A nanobody against Paramecium maleylacetoacetate isomerase, edit by edit

The target was maleylacetoacetate isomerase from Paramecium, an enzyme of tyrosine breakdown related to the glutathione transferases. The sequence used may be one domain of it.

Target sequence: MSYTLYGFAMSSCTQRIRSILNYKKIPYTQVSVNFVKKEQLSEEYKKIHPRQIIPALVTPEGHSLIESVAIAEYLEEVHPEKPILPKNKIQRAQVRAIAEYINSSIQPFQHLGIQQYINSHSEKQLEWKDQWTHWNMLGISNLEKSISRTRGRFSVGDQLTLADILIYCQVDSAQTRFGLDFGQYHNIMNIYYNVNNIKEIEQSRGIYQKDFPK

The binder was a nanobody, numbered, like the target, sequentially along the chain shown.

Starting design: QVQLQESGGGLVQPGGSLRLSCAASGRTSSDSVMGWFRQAPGKGREFVASIWIRTGATDYTDSVKGRFTISRDNAKNTMYLQMNNLKPEDTATYYCARIDLVPYGSDIGTLEHWGQGTQVTVSS

Predicted complex (target, then binder):
């Protein structure tokens, strides 16, 4: 079976899927979608992702899948080996709560469109950097508290899960692209380093991809 | 507030050379690309060359490889396009652009800033 991953080296959402594919040792081809050259706007790509964003994962059967957490759940169902969701139902709920929190309560508030909308309706002007700093720091601070009660070696117990992959990609992106410092969040950073010791996930970082600008 | 101002365009004979400059003002981001695009009459704007601000990595459209060189002078906050061996098909308005990779609708989107353009005419 051979999947095709449409993405970009610097995309943290692409990194989530790349990490899962590499961790589960699922064969795939990477196709770079170059936003500088506007490749996402092509009629060809519109057929793959109707909203013309990344990532998208095309299955060997030709089905285009979108939304990174939905793709992750699909991959877990179809390729259950090396699971990223625990069998224990309470722990599964805890894993999904962490993943949902990052995906719904941290990442959307980083978008420039939020700042632009607010500024079009306000005399006081919000700087985009202040916006995403505030929401990232608040989100990670809250997550630090919540995982202190569920963690072992990883964010929920002692085995790698989807929650850890999302934490890893969020921290990696925030530090390398946005200059944030999460050093005071000892649980978050300990999990980050433990995940980084997994070769397949470390190799999934954007800096090691062929389409990383070098 | 990013402001871009092109200069260096003009009329040149086939085989000649021109050097375009783009003076930039405003804050730069490490996830930004500076680039040149061109638009011939009756055609859409097309990518010519780019340079990543942090890494210096360059890219070129095939028709200009080996003839055009993009560079940046950090001290002057100025980008250059050295155009050698110019051909009539290079005739166009050349636009300087800065493209910031930002989260917009996804974790990768673009915020584009454009100059006013400078005319390059290659004619005998």
């Amino acid at each position: 079976m051979s999947y095709t991953l449409y993405g970009f080296a610097m995309s943290s959402c692409t990194q989530r899927i790349r990490s899962i594919l590499n961790y589960k040792k699922i064969p795939y081809t990477q196709v770079s979608v170059n936003f500088v050259k506007k490749e996402q706007l092509s009629e060809e790509y519109k057929k793959i992702h109707p909203r013309q964003i990344i990532p998208a994962l095309v299955t060997p059967e030709g089905h285009s899948l979108i939304e990174s957490v939905a793709i992750a759940e699909y991959l877990e169902e179809v390729h259950p080996e090396k699971p990223i969701l625990p069998k224990n139902k309470i722990q599964r709920a805890q894993v999904r709560a962490i993943a949902e929190y990052i995906n719904s309560s941290i990442q959307p508030f980083q978008h420039l469109g939020i700042q632009q909308y607010i500024n079009s309706h306000s005399e006081k002007q919000l700087e985009w950097k202040d916006q995403w700093t505030h929401w990232n720091m608040l989100g990670i601070s809250n997550l630090e508290k919540s995982i202190s009660r569920t963690r072992g070696r990883f964010s929920v117990g002692d085995q790698l899960t989807l929650a850890d992959i999302l934490i890893y990609c969020q921290v990696d992106s925030a530090q390398t692209r946005f200059g944030l410092d999460f050093g005071q969040y000892h649980n978050i950073m300990n999990i980050y380093y433990n995940v980084n010791n997994i070769k397949e996930i470390e190799q999934s970082r954007g800096i090691y991809q062929k389409d990383f600008p070098k | 507030q990013v402001q871009l101002q092109e200069s260096g365009g003009g009329l040149v004979q086939p085989g000649g050379s021109l050097r375009l400059s783009c003076a930039a003002s405003g804050r730069t981001s490490s996830d930004s690309v500076m680039g040149w695009f061109r638009q011939a009459p009756g055609k859409g704007r097309e990518f010519v060359a780019s340079i990543w601000i942090r890494t210096g990595a360059t890219d070129y459209t095939d028709s200009v490889k080996g003839r055009f060189t993009i560079s940046r002078d950090n001290a002057k906050n100025t980008m250059y396009l050295q155009m050698n061996n110019l051909k009539p098909e290079d005739t166009a308005t050349y636009y300087c652009a800065r493209i910031d990779l930002v989260p917009y609708g996804s974790d990768i989107g673009t915020l584009e800033h454009w100059g006013q353009g400078t005319q390059v005419t290659v004619s005998s």

The site combined greasy and basic surface. Phe8, Met10, Phe35, Val36, Ile53, Ile54, Leu112, Trp128 and Phe212 of the target offered hydrophobic contact, while Lys37, Lys38 and Arg177 offered positive charge. Ser11, Ser12 and Cys13 formed a more polar patch. The starting nanobody covered this mainly with CDR3, helped by Asp31 and Val33 in CDR1 and by Trp52 and Asp59 in CDR2. The structures came from a model and the binding effects were predicted from them; nothing here was measured.

The first variant put phenylalanine in place of Leu101 and serine in place of Thr110, both in CDR3. It was expected to be a weaker binder than the starting design, which remained the incumbent. Leu101 had touched the target's Phe8, and its backbone had hydrogen-bonded to Arg177. Phe101 lay against Phe35 and Val36 instead, without that hydrogen bond. Thr110 had rested on Phe35, but Ser110 hardly reached the target, perhaps because serine is smaller. The two effects could not be separated.

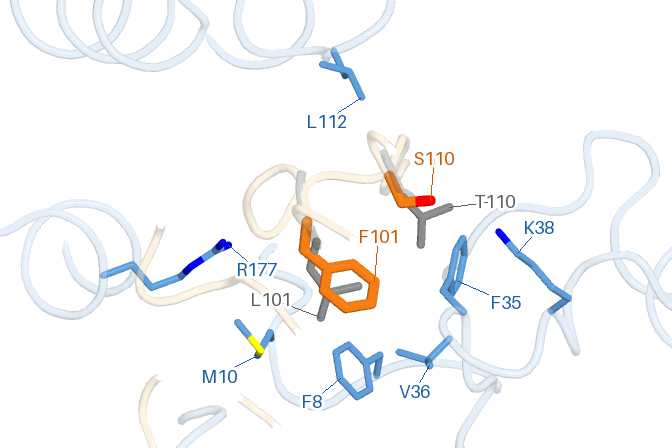
Phenylalanine in place of Leu101 and serine in place of Thr110, with old side chains gray, new ones orange and target residues, including Phe8, Phe35, Val36 and Arg177, blue. Dashes in these pictures mark polar contacts in a single prediction; a bond that most other predictions lack is treated as absent in the text.

The next variant carried tryptophan in place of Ile99 and isoleucine in place of Val102, again in CDR3. The predicted effect was strongly negative, and the incumbent stood. Ile99 had touched the target's Val36, and Val102 had sat against Leu112 and Trp128. The model could not place this variant reliably, so its new contacts cannot be read. The added bulk may have been too much for these positions.

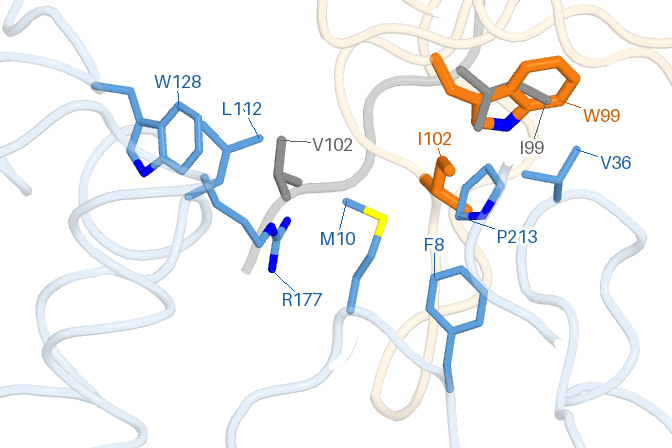
Tryptophan in place of Ile99 and isoleucine in place of Val102, laid onto the earlier design's pose near the target's Val36, Leu112 and Trp128.

Aspartate then replaced Gly105, and glutamate replaced Asp107. The modelled interaction got weaker, so neither edit was kept. Asp105 gained a hydrogen bond to the target's Ser12 and contact with Cys13, where Gly105 had done little. Asp107 had hydrogen-bonded to Ser11, Ser12 and the backbone of Cys13; Glu107 lost all of that and only grazed Ile53. Glutamate has the same charge but is longer, which may have suited this spot poorly.

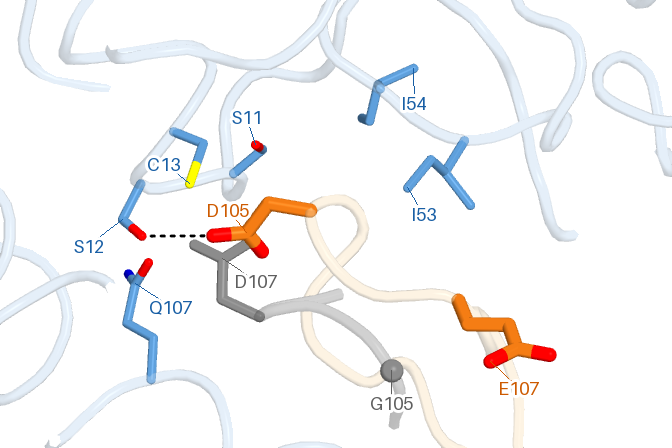
Aspartate in place of Gly105 and glutamate in place of Asp107, with the old binder laid onto the new pose beside the target's Ser11, Ser12, Cys13 and Ile53.

Another variant had tyrosine in place of Ser29 in CDR1 and phenylalanine in place of Tyr104 in CDR3. Predicted binding was essentially unchanged, and the incumbent was retained. Ser29 had made no steady contact; Tyr29 lay on the target's Trp128 and hydrogen-bonded to Arg177. Phe104 lacks the hydroxyl of tyrosine and lost the hydrogen bond to Gln116, though it now touched Leu112. The gain at one position may have covered a loss at the other.

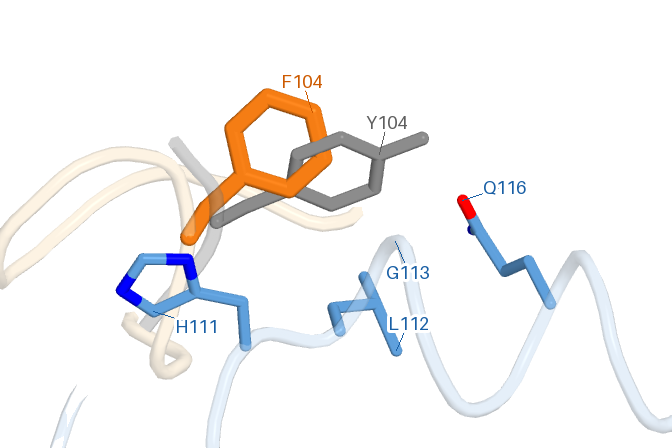
Phenylalanine in place of Tyr104, near the target's His111, Leu112, Gly113 and Gln116.

Histidine in place of Trp52 in CDR2 was paired with glycine in place of Val102. The variant was expected to be a weaker binder, and the incumbent held. Trp52 had touched the target's Met10 and Pro213, and His52 kept only Pro213. Gly102 gave up the contacts with Leu112 and Trp128, although its backbone now hydrogen-bonded to Arg177. Both edits removed hydrophobic surface, a likely reason for the drop.

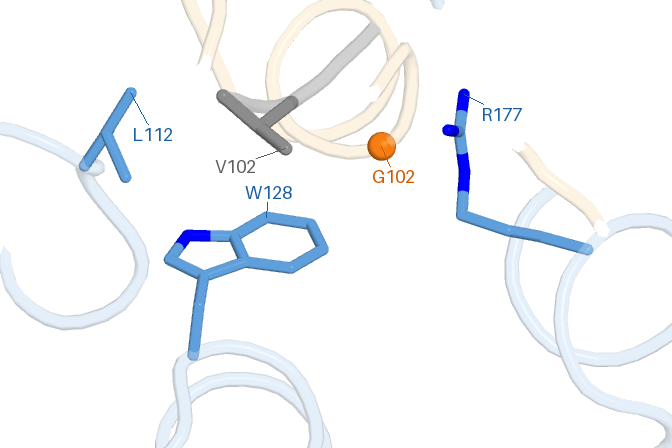
Glycine in place of Val102, near the target's Leu112, Trp128 and Arg177.

Next came tyrosine in place of Thr55 in CDR2, with asparagine in place of Gly105. This variant was predicted to boost binding and became the incumbent, carrying both edits forward. Thr55 had only brushed the target's Pro213 and Lys214, whereas Tyr55 sat against Met10, Phe212 and Pro213. Asn105 touched the target as lightly as glycine had. The larger aromatic side chain at 55 is the likelier source of the gain, though the edits were not tested apart.

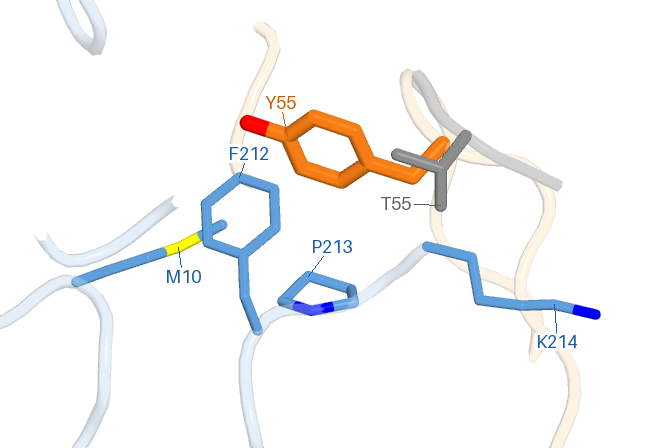
Tyrosine in place of Thr55, near the target's Met10, Phe212, Pro213 and Lys214.

On that design, phenylalanine again replaced Leu101, this time with leucine in place of Asn105. The modelled interaction got stronger, and the variant became the new incumbent. Phe101 now touched Phe8, Phe35 and Val36 of the target while its backbone kept the hydrogen bond to Arg177, which had been missing when this edit was first tried. Leu105 sat on Ile53, and its backbone hydrogen-bonded to His111. Tyr104 lost its hydrogen bond to Gln116. Added hydrophobic contact probably outweighed that loss, but credit cannot be divided between the edits.

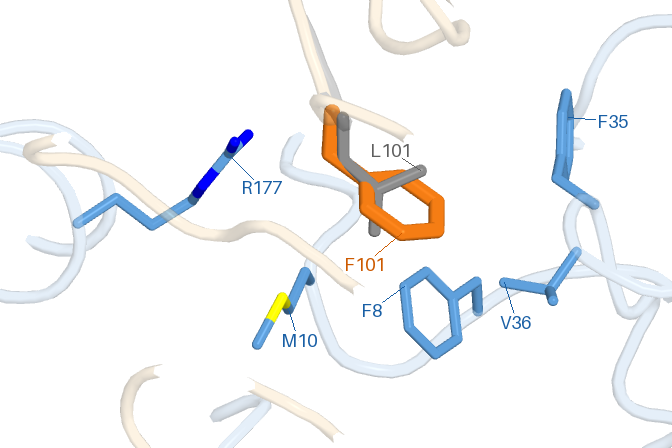
Phenylalanine in place of Leu101, near the target's Phe8, Phe35, Val36 and Arg177.

Leucine in place of Tyr55 and leucine in place of Phe101 followed. The variant was expected to be a much weaker binder, and the incumbent kept both aromatic residues. Leu55 still touched the target's Phe212 and Pro213 but lost Met10. Leu101 kept only its backbone hydrogen bond to Arg177. Two aromatic rings had gone at once, which may explain the size of the fall without showing which mattered more.

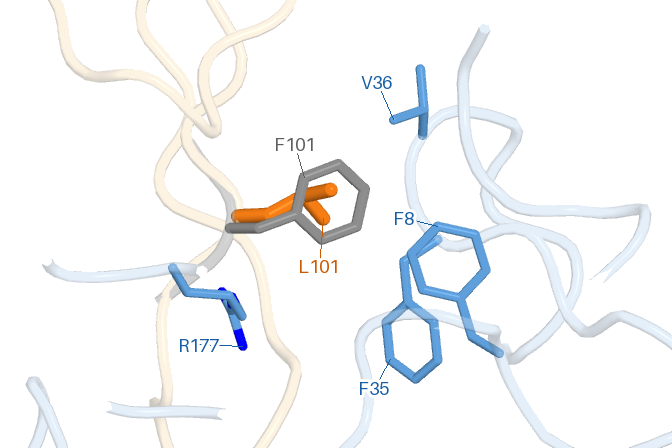
Leucine in place of Phe101, near the target's Phe8, Phe35, Val36 and Arg177.

Phenylalanine in place of Ser29 was then combined with threonine in place of Tyr55, restoring the original residue there. The predicted effect was negative, and the incumbent was unchanged. Phe29 found contact with the target's Trp128 and Lys129. Thr55 reached Pro213 and Lys214 but gave up Met10 and Phe212. The smaller side chain at 55 may have cost more than the new ring at 29 returned.

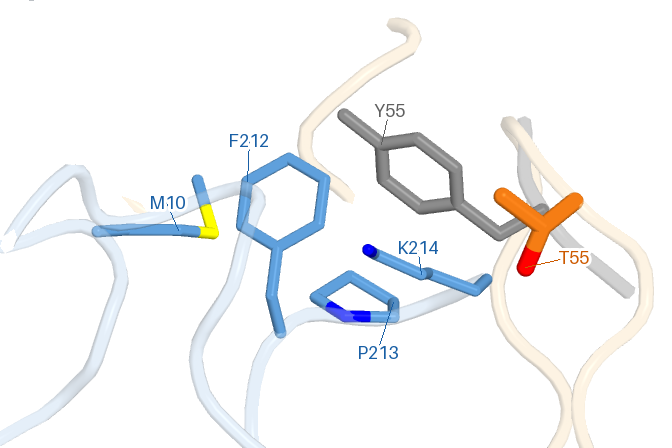
Threonine in place of Tyr55, near the target's Met10, Phe212, Pro213 and Lys214.

The following variant placed glycine at Asp59 in CDR2 and isoleucine at Leu111 in CDR3. It was predicted to diminish binding severely, so the incumbent stayed. Asp59 had formed a salt bridge with the target's Lys37, and Gly59, having no side chain, made no steady contact. Ile111 still touched Leu112, as leucine had. The lost charge pair is therefore the more plausible cause, although the edits were made together.

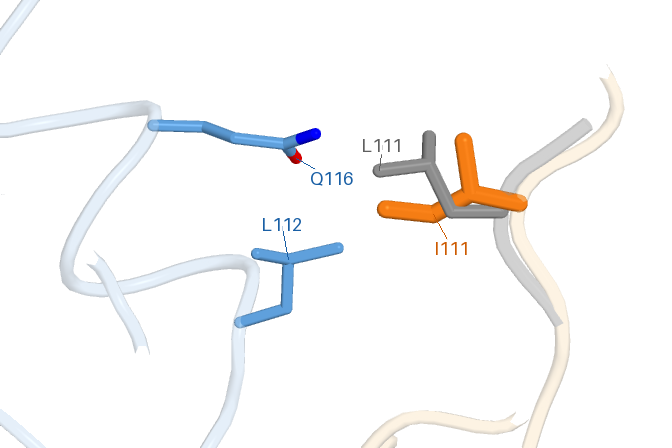
Isoleucine in place of Leu111, near the target's Leu112 and Gln116.

Asparagine in place of Arg54 in CDR2 came with glutamine in place of Leu105. The predicted effect was close to nil, and the incumbent was not replaced. Arg54 had scarcely met the target's Thr176 and Arg177, and Asn54 met nothing steadily. Gln105 stayed on Ile53 and hydrogen-bonded to Arg51, while its backbone lost the bond to His111. That exchange may have been roughly even.

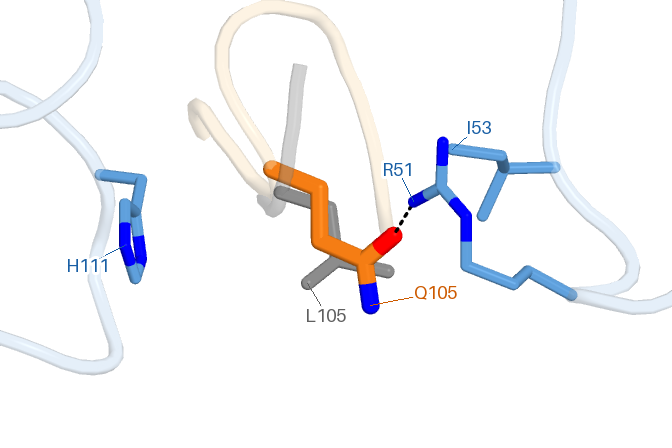
Glutamine in place of Leu105, near the target's Arg51, Ile53 and His111.

Phenylalanine in place of Ser50 in CDR2 and isoleucine in place of Phe101 made up the next variant. The modelled interaction was about as strong as before, and the incumbent remained. Phe50 gained contact with the target's Val36 and Lys37, where Ser50 had hardly touched Val36. Ile101 kept its backbone hydrogen bond to Arg177 but lost Phe8, Phe35 and Val36. New hydrophobic contact at 50 may have offset the loss at 101.

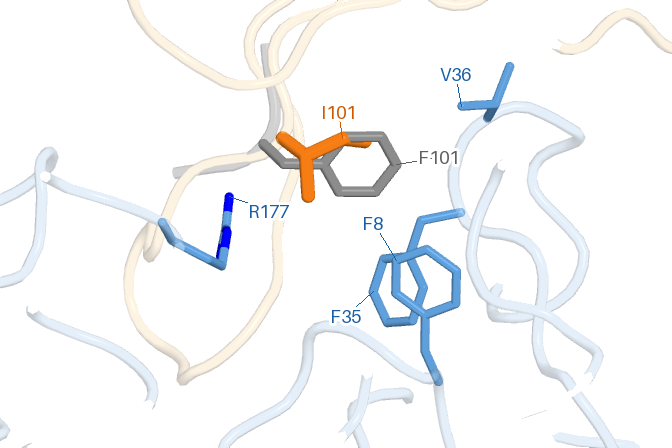
Isoleucine in place of Phe101, near the target's Phe8, Phe35, Val36 and Arg177.

Two CDR2 edits followed: methionine in place of Trp52 and tyrosine in place of Asp59. The variant was expected to be a far weaker binder, leaving the incumbent in place. Trp52 had covered the target's Phe8, Met10 and Pro213, and Asp59 had paired with Lys37. No trustworthy placement emerged for the variant, so what replaced those contacts is unknown. Tyrosine cannot supply the negative charge that had faced Lys37, which may be part of the reason.

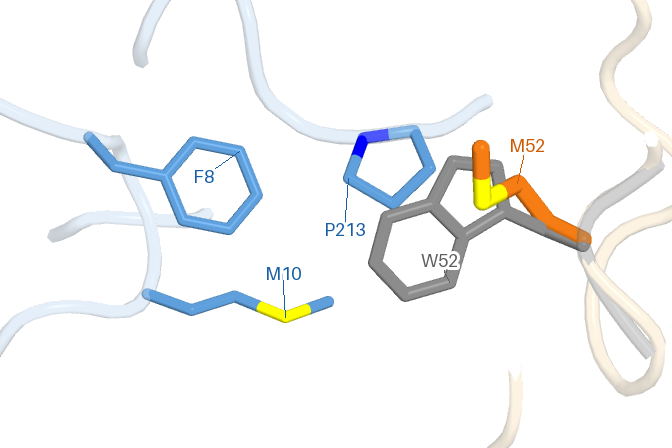
Methionine in place of Trp52, laid onto the earlier design's pose near the target's Phe8, Met10 and Pro213.

Asparagine in place of Asp107 was joined by methionine in place of Thr110. The modelled interaction got weaker, and the incumbent was kept. Asn107 held a hydrogen bond to the target's Ser11 but lost those to Ser12 and Cys13, gaining one to the backbone of Ile54. Met110 still lay on Phe35. Contacts also shifted elsewhere in CDR3, and they do not settle which edit did the harm.

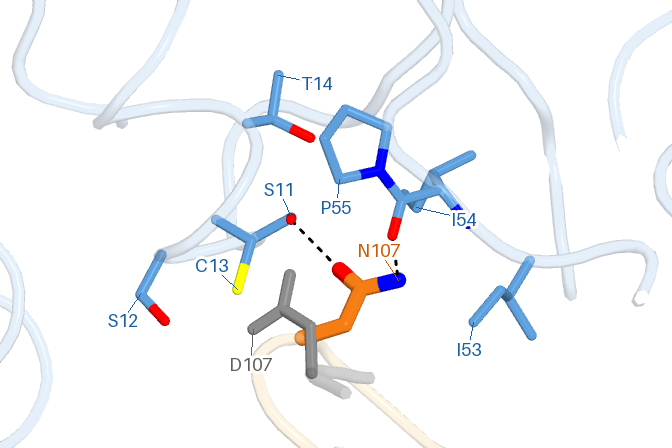
Asparagine in place of Asp107, near the target's Ser11, Ser12, Cys13 and Ile54.

Valine in place of Tyr55 was tried with asparagine in place of Thr110. Predicted binding fell sharply, and the incumbent stood. The nanobody moved in the model: Val55 lost Met10, Phe212 and Pro213 altogether, and Asn110 hardly touched Phe35 and Lys38. Valine is smaller than tyrosine and has no ring, so it may have been unable to hold that edge of the interface.

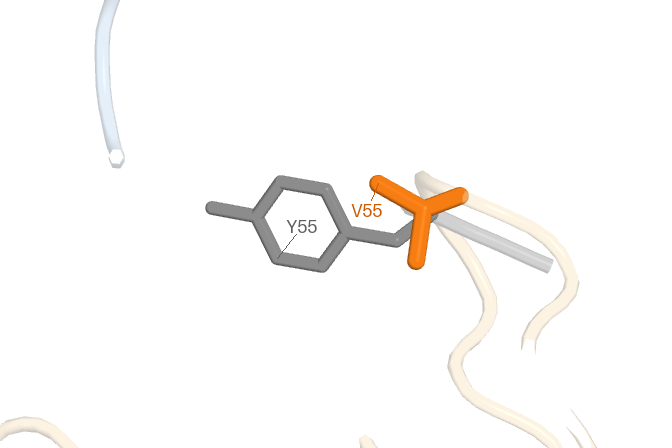
Valine in place of Tyr55, with the old binder laid onto the new pose and no target residue close enough to be drawn.

Tryptophan then took the place of Ala57 in CDR2, and tyrosine that of Leu105. The predicted effect was negative, and neither edit was adopted. Ala57 had touched the target's Pro213 and Lys214, but Trp57 barely met Lys214. Tyr105 lost Ile53 and the backbone hydrogen bond to His111. Both new side chains were larger yet made less contact, perhaps because there was little room for them.

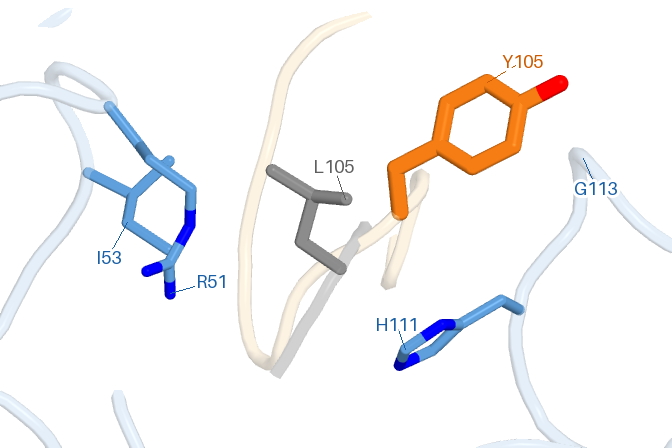
Tyrosine in place of Leu105, near the target's Arg51, Ile53, His111 and Gly113.

In CDR1, arginine replaced Ser29 and aspartate replaced Val33. The variant was predicted to diminish binding greatly, so the incumbent was retained. Val33 had rested on the target's Val36, while Ser29 had no steady partner. The model gave no dependable placement for the pair. A charged aspartate is a poor match for a hydrophobic valine, which may have contributed.

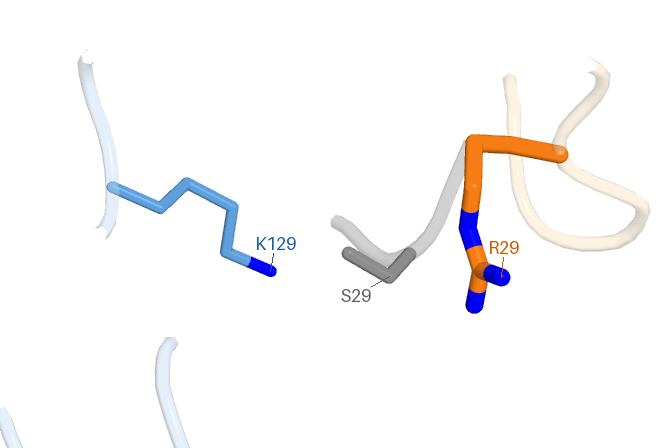
Arginine in place of Ser29, laid onto the earlier design's pose near the target's Lys129.

The last variant had glycine in place of Asp107 and serine in place of Gly109. It was expected to bind about as well as the incumbent, which was not displaced. Gly107 lost every hydrogen bond Asp107 had made to Ser11, Ser12 and Cys13, and Ser109 grazed Phe35 just as glycine had. Elsewhere, the binder's Arg27 formed a salt bridge with the target's Asp130, which may have compensated.

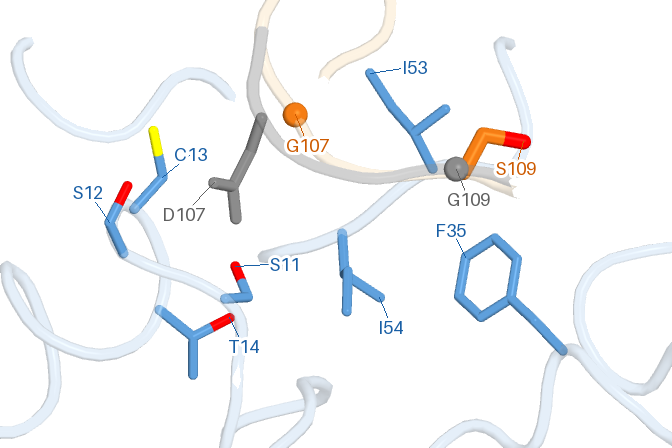
Glycine in place of Asp107 and serine in place of Gly109, near the target's Ser11, Ser12, Cys13 and Phe35.

The best design overall was thus the incumbent with Tyr55, Phe101 and Leu105. It was expected to be a much stronger binder than the starting nanobody, though its modelled pose earned only moderate confidence.

Final design: QVQLQESGGGLVQPGGSLRLSCAASGRTSSDSVMGWFRQAPGKGREFVASIWIRYGATDYTDSVKGRFTISRDNAKNTMYLQMNNLKPEDTATYYCARIDFVPYLSDIGTLEHWGQGTQVTVSS

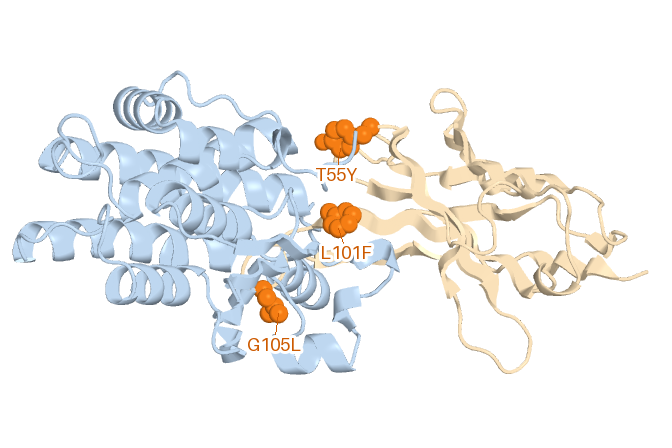
The whole final complex, with the target pale blue, the nanobody pale orange and the side chains that differ from the start shown as orange spheres.

For this target, the predictions favored a large aromatic side chain at position 55, against Met10, Phe212 and Pro213. Tyrosine arrived in a gain, and leucine, threonine and valine each came with a loss, although always beside another edit. They also favored keeping Trp52 over Phe8, Met10 and Pro213, and Asp59 opposite Lys37; every variant that changed either one was predicted to be weaker, again in pairs.

In CDR3, position 101 called for a hydrophobic residue. Phenylalanine was part of the best design, but it had failed beside Ser110, and isoleucine held level beside Phe50, so the preference is not firm. At 105, leucine did well on Ile53 and glutamine came out level, while tyrosine accompanied a loss. Val102 was best left as a modest hydrophobic residue against Leu112 and Trp128, since both glycine and isoleucine came with losses. Thr110 was also best left alone, as no replacement helped.

Asp107 deserves less certainty than its many hydrogen bonds suggest: glutamate and asparagine accompanied losses, but glycine did not. Position 29 offered little, even when an aromatic residue there found new contacts. The edits to avoid first are a charge at Val33, facing Val36, a bulky residue at Ala57, and any that remove the negative charge at 59.